Shaping a minibinder against a phosphopantetheine attachment site

The target is a phosphopantetheine attachment site from Alteromonadales, possibly one domain of a larger protein: MNLEIQLKTILKNVLNQNTNHFTLQSPLLGEYAELDSMGIMSLLMQIESDLKIDINAINLTAETFETFGSLLQNIQFSLSHIDSAA

The starting binder is a helical protein of 81 residues: SRILRIAKKVMKIRLERFERRGDPEGVEELKQDFYRAMEEAMERYLEEEEEELSEEEIEEILEEFEELFREFVEALEEIAQ

Predicted starting complex, target first:
């Protein structure tokens, strides 16, 4: 399954609006009232559950949540480190 | 626990954003926002694991969430002074 599409679906549920138009530059944190403490918690829980990612392995900062792109790239980076066997 | 780990990350994110940009809602509203999120986290944790935990284990988890909230408030007030 395409990670970008999966993340857009998760964000659609958390933000309660269509996210199909999101680009890498689409702002997140500070742009949506739904991304308050509960929204961020719900987002992280759904990322871990739906994408099967251990969020302890992800360096999560406020910068990570600035845009859709920063969030997506952070998740992709974490997955490539898990999958890149030496 | 999983939910407690996620709550700790939410605390870090909210404190970091407040430190960099302030908070459009203000200090007291940010405290209430985080408190409501901790209440939800506690309720979800208990719903998922209550039948597998002893009464003592449940009390320990509730204390951990309360301590996390106190840590948030202390850190937030230190930044705001």
């Amino acid at each position: 399954m395409n990670l970008e599409i999966q993340l857009k679906t998760i964000l659609k549920n958390v933000l309660n609006q269509n996210t199909n138009h999101f680009t890498l530059q689409s702002p997140l944190l500070g742009e949506y009232a739904e991304l308050d403490s509960m929204g961020i918690m719900s987002l992280l829980m759904q990322i871990e559950s739906d994408l099967k990612i251990d969020i302890n392995a992800i360096n999560l900062t406020a910068e990570t949540f600035e845009t859709f792109g920063s969030l997506l790239q952070n998740i992709q980076f974490s997955l490539s480190h898990i999958d890149s066997a030496a | 626990s999983r939910i407690l780990r996620i709550a700790k990350k939410v605390m870090k994110i909210r404190l970091e954003r407040f430190e960099r940009r302030g908070d459009p809602e203000g200090v007291e509203e940010l405290k209430q926002d985080f408190y409501r999120a901790m209440e939800e986290a506690m309720e979800r944790y208990l719903e998922e694991e209550e039948e597998e935990l002893s009464e003592e284990e449940i009390e320990e988890i509730l204390e951990e969430f309360e301590e996390l909230f106190r840590e948030f408030v202390e850190a937030l007030e230190e930044i705001a002074q």

The target site combines helical residues, including Ser37, Met38, Ile40, Met41, Met45, Glu48, Phe65 and Glu66, with loop residues such as Leu29, Asp36 and Ile58 through Thr61. The binder lays its first helix across this surface, with its second alongside. Every structure and binding outcome here comes from computation, not measurement. Each candidate edits the running best, initially the starting binder.

Q: Can the candidate with R5Y, I13V and E16D out-bind the running best?

A: No, it is predicted to tie, so the start stays. In the binder's first helix, Tyr5 trades a salt bridge with target Glu48 for packing on Ile55 and a hydrogen bond to Asn56. The smaller Val13 keeps target Thr61 and Phe65, exchanging Ile40 and Ala62 for Leu60. Asp16 still bonds to the target's Ala62 backbone but leaves Thr61. Gains and losses may cancel.

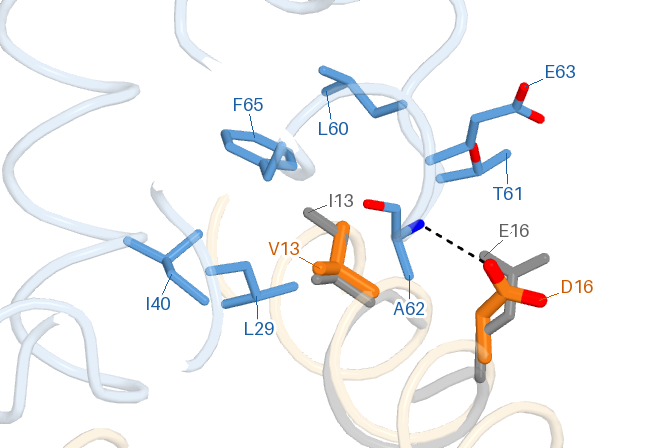
I13V and E16D near target Ile40, Thr61, Ala62 and Phe65, with old side chains gray, new ones orange and target residues blue. These views use one predicted model apiece and draw its polar contacts as dashes; the text goes by what most predictions agree on, which may be fewer bonds.

Q: Do R5G and R17Q leave the binder binding better or worse than the running best?

A: Better, by prediction, and both carry forward. Binder Gly5 gives up the salt bridge to target Glu48, and Gln17 still rests on target Leu29 without bonding to its backbone. However, the backbones of binder Arg2 and Ile6 now hydrogen-bond to target Asn56, and binder Lys9 bonds to the target's Ile58 backbone. Removing bulk at position 5 may let the helix settle closer.

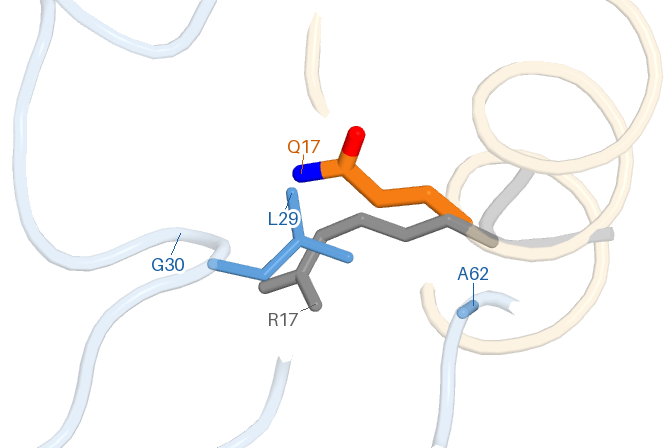
R17Q beside target Leu29, Gly30 and Ala62.

Q: Do R14Y, R20Q and D33S sacrifice binding strength?

A: Yes, the predicted loss is large. Binder Tyr14 keeps arginine's packing on Asp36 and Ile40 and bonds to the backbone of Leu35, Asp36 and Ser37, all on the target. But Gln20 loses the salt bridge that binder Arg20 makes with target Glu66 in the running best, and Ser33, on the second helix, drops aspartate's hydrogen bonds to target Ser37. These polar losses probably outweigh the gains.

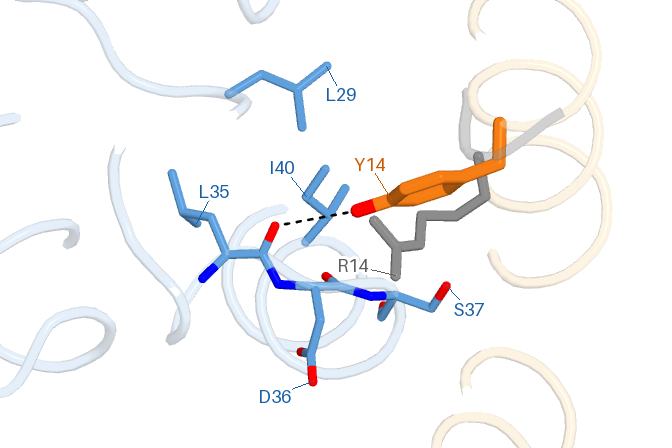
R14Y beside target Leu35, Asp36, Ser37 and Ile40.

Q: Assuming the candidate with R14W, Q17L and R20Y were built, would it beat the running best?

A: Probably not; it is predicted to fall far short. Binder Trp14 preserves the contacts with target Asp36, Ser37 and Ile40, and Leu17 still meets target Leu29. Tyr20, however, loses target Glu66. Both changed arginines faced acidic residues, so their lost positive charge is a plausible cause.

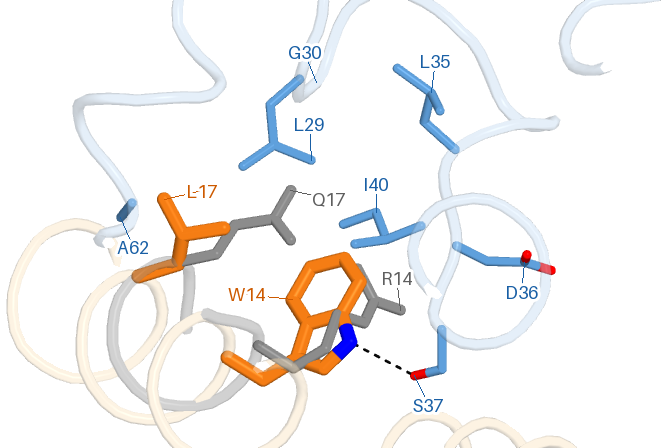
R14W and Q17L near target Leu29, Asp36, Ser37 and Ile40.

Q: Can the candidate with F34W and R44K out-bind the running best?

A: No, it is predicted to fall short. On the binder's second helix, Trp34 only grazes target Ser37, as phenylalanine did, and Lys44 lies against target Met45, as arginine did. Binder Glu16 slips off target Thr61, but the contacts otherwise explain little.

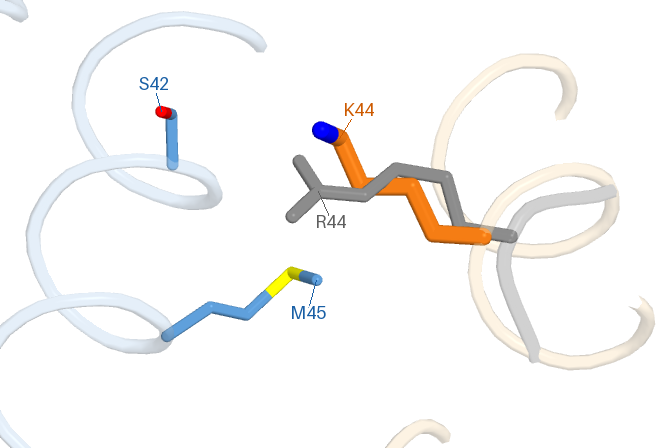
R44K beside target Ser42 and Met45.

Q: Can you tell me whether the candidate with E16Q, R21E and D23T binds the target better or worse than the running best?

A: Better, in the model, and all three edits join the running best. Binder Gln16 keeps glutamate's contact with target Thr61 and its bond to the Ala62 backbone. Position 21 loses a glancing touch on target Gly30, and loop position 23 remains out of contact. A neutral amide may suit a patch near target Glu63 and Glu66, though no edit can be credited alone.

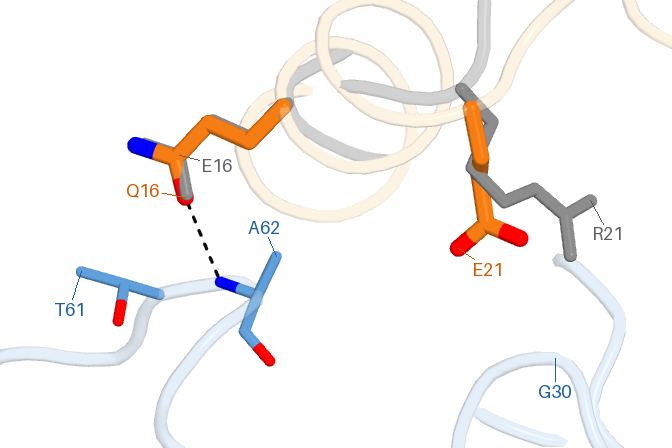
E16Q and R21E near target Gly30, Thr61 and Ala62.

Q: Is binding strength sacrificed with I13A, R20E and E40V?

A: Yes, a great deal, by prediction. Binder Ile13 nestled among target Ile40, Thr61 and Phe65, where alanine scarcely reaches. Binder Glu20 loses the salt bridge and brings the same charge as target Glu66. Val40, on the second helix, keeps glutamate's contact with target Met38. The emptied hydrophobic patch and reversed charge are the likely costs.

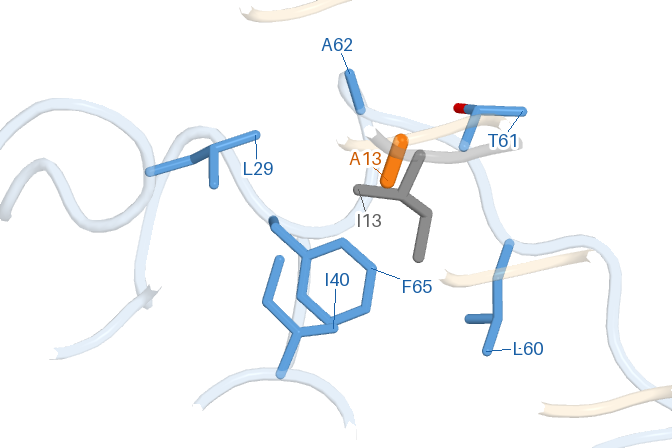
I13A amid target Ile40, Thr61, Ala62 and Phe65.

Q: If built, would the candidate with Y35R, M38A and M42H beat the running best?

A: Most likely, yes; predicted binding improves, and all three carry forward. None of these second-helix residues holds the target, and binder Met38 only brushed target Met41 before becoming alanine. Binder Glu40 newly packs on that Met41, so the helix may sit differently, but the cause is unclear.

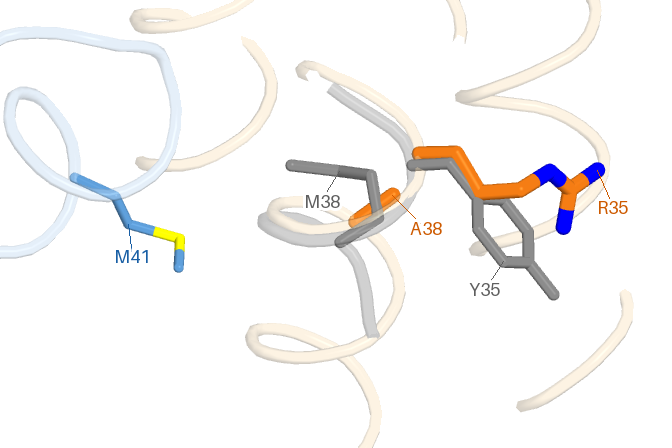
M38A and Y35R, with target Met41.

Q: Can the candidate with A41K and R44Q out-bind the running best?

A: No, its computed binding is weaker. Binder Lys41 spreads over target Met38, Met41 and Met45, where alanine merely grazed Met41, while Gln44 lets go of Met45. Binder Glu40 also loses target Met41, and binder Arg2 its backbone bond to target Asn56. The long lysine may displace neighbours and put charge on a greasy surface.

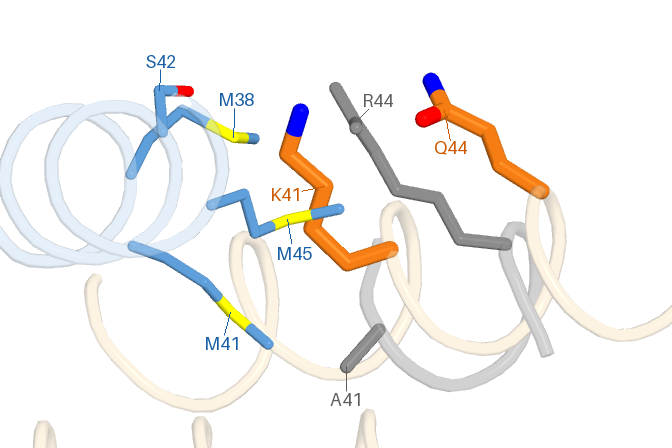
A41K and R44Q facing target Met38, Met41 and Met45.

Q: With E19D, L30W and E40A, does the binder hold the target better or worse than the running best?

A: Neither; predicted binding looks about equal, and the running best stays. Binder positions 19 and 30 have no lasting target contact before or after. Binder Ala40 keeps target Met38 but loses Met41, suggesting that the longer reach of glutamate is dispensable.

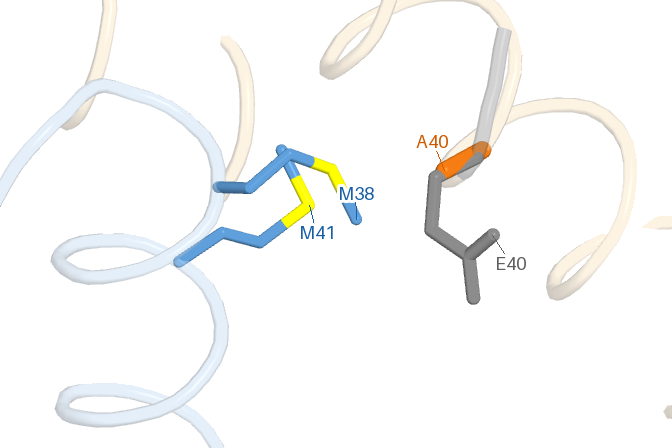
E40A beside target Met38 and Met41.

Q: Do L62K and Q81S cost binding strength?

A: No, predicted strength is preserved, with no gain to carry forward. Binder position 62 lies in the third helix and position 81 at the chain's end. Both stay clear of the target, which probably explains the tie.

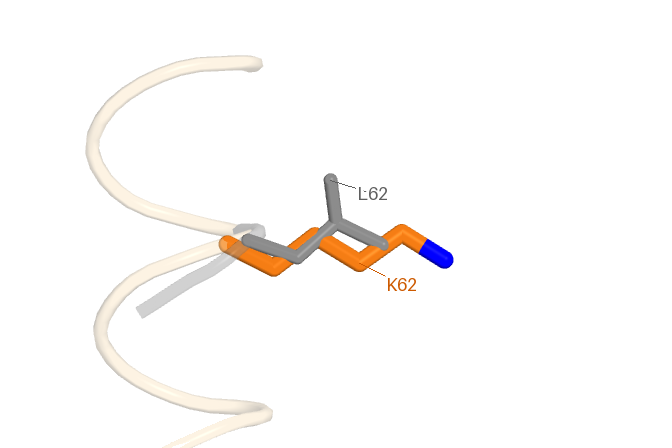
L62K, with no target residue close enough to draw.

Q: Assuming the candidate with K12V, E40A and R44L were built, would it beat the running best?

A: Probably not; it is predicted to bind more weakly. Valine cannot make the hydrogen bond from binder Lys12 to target Asn59. Binder Ala40 again loses target Met41, while Leu44 retains Met45. Binder Arg14 also loses its bond to target Ser37. Since E40A was tolerated earlier, suspicion falls on the other edits.

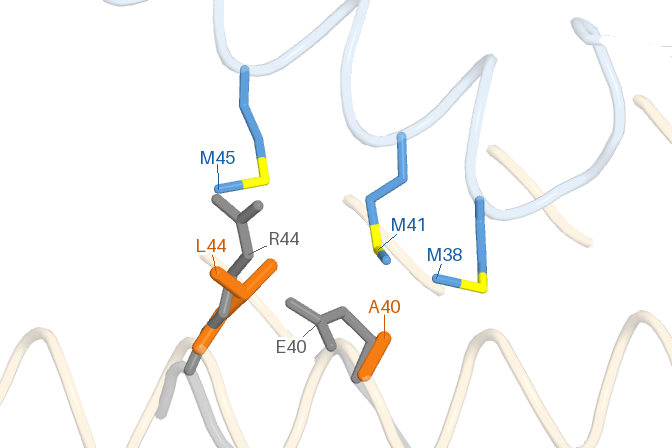
E40A and R44L against target Met38, Met41 and Met45.

Q: Can the candidate with Y45A and E55R out-bind the running best?

A: No, the model calls it even, and the edits are left behind. Binder positions 45 and 55, in the second and third helices, never engage the target, so lost bulk and reversed charge apparently matter little there.

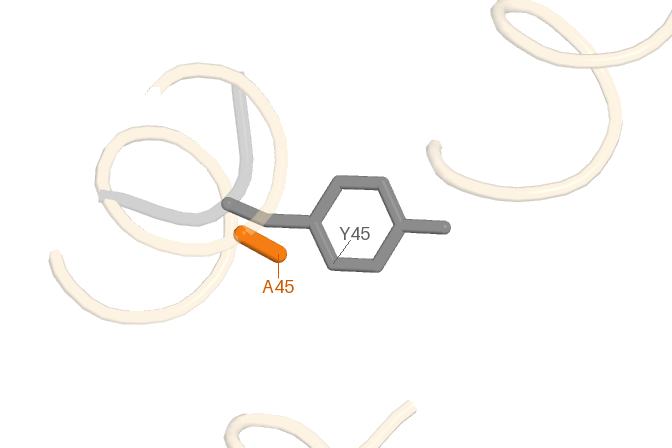
Y45A, with no target residue within drawing range.

Q: Do E28D and E40A leave the binder binding the target better or worse than the running best?

A: Neither; the predictions are about level, so nothing is adopted. Binder position 28 stays away from the target, and Ala40 keeps target Met38 while releasing Met41. This again suggests that binder position 40 tolerates a small side chain.

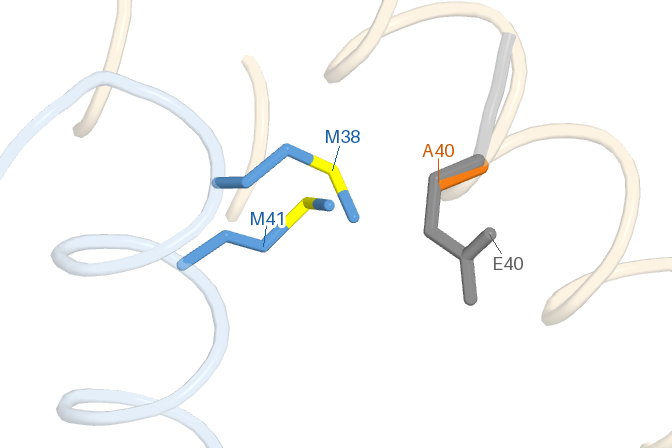
E40A next to target Met38 and Met41.

Q: Do G5R, K12V and E40A sacrifice binding strength?

A: Yes, predicted strength falls. Restored binder Arg5 packs on target Asn56, but binder Arg2 loses its backbone bond there, and binder Ile6 and Lys9 leave target Ile55. Val12 forfeits the bond to target Asn59, and Ala40 the contact with Met41. Crowding at position 5 and the missing lysine may both contribute.

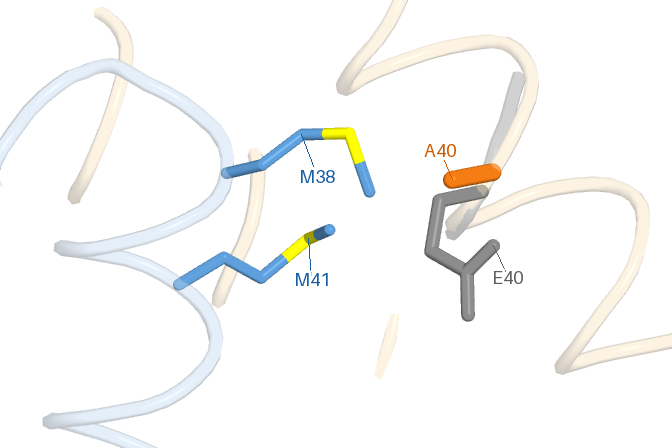
E40A alongside target Met38 and Met41.

Q: If built, would the candidate with K12E, Q16L and R36K beat the running best?

A: Probably not; it is predicted to fall far behind. Binder Glu12 loses target Asn59, and Leu16 leaves target Thr61 and has no side-chain group to bond with the Ala62 backbone. Lys36, on the second helix, rests more firmly on target Met38 than arginine did. That seems poor compensation for the hydrogen bonds lost along the first helix.

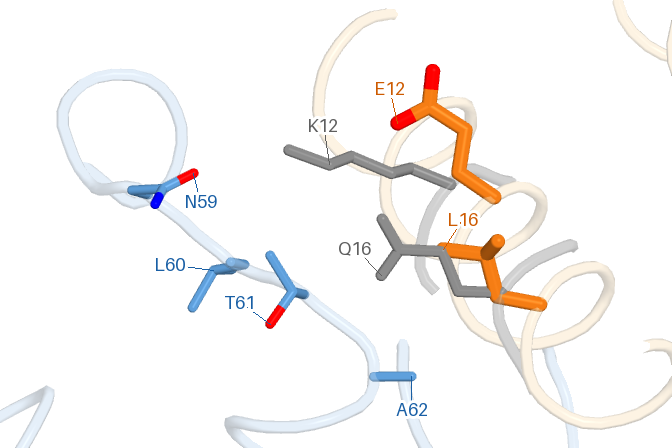
Q16L and K12E beside target Asn59, Leu60, Thr61 and Ala62.

The overall best carries R5G, E16Q, R17Q, R21E, D23T, Y35R, M38A and M42H, and is predicted to bind far better than the start, with a confidently modelled interface: SRILGIAKKVMKIRLQQFEREGTPEGVEELKQDFRRAAEEAHERYLEEEEEELSEEEIEEILEEFEELFREFVEALEEIAQ

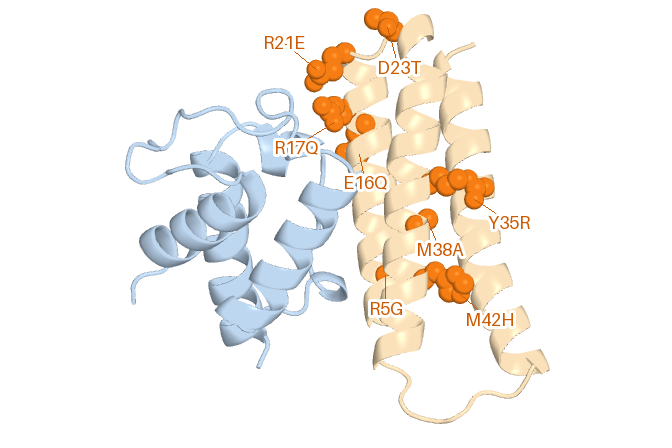
The final complex, target pale blue and binder pale orange, with side chains that differ from the start as orange spheres.

What does this target want? The predictions favor a hydrophobic stripe on the binder's first helix: Ile6 on target Leu44, Met45 and Ile55, Val10 on Ile40 and Met41, and Ile13 on Ile40, Thr61 and Phe65. At position 13, valine appears tolerable and alanine probably too small. Glycine at 5 seems to make room for backbone bonds to target Asn56.

Around that stripe, they favor polar partners: binder Arg2 for target Glu48, Lys9 for the Ile58 backbone, Lys12 for Asn59, Arg14 and Asp33 for Ser37, Gln16 for the Ala62 backbone, and Arg20 for Glu66. On the second helix, they favor small residues at 38 and 41, and arginine at 44 against target Met45.

Every candidate replacing binder Lys12, Arg14, Arg20 or Arg44 has weaker predicted binding, although these edits always come with others. The predictions therefore argue against stripping those long basic side chains, even where a replacement appears to keep or add contacts, and especially against putting an acid opposite target Glu66.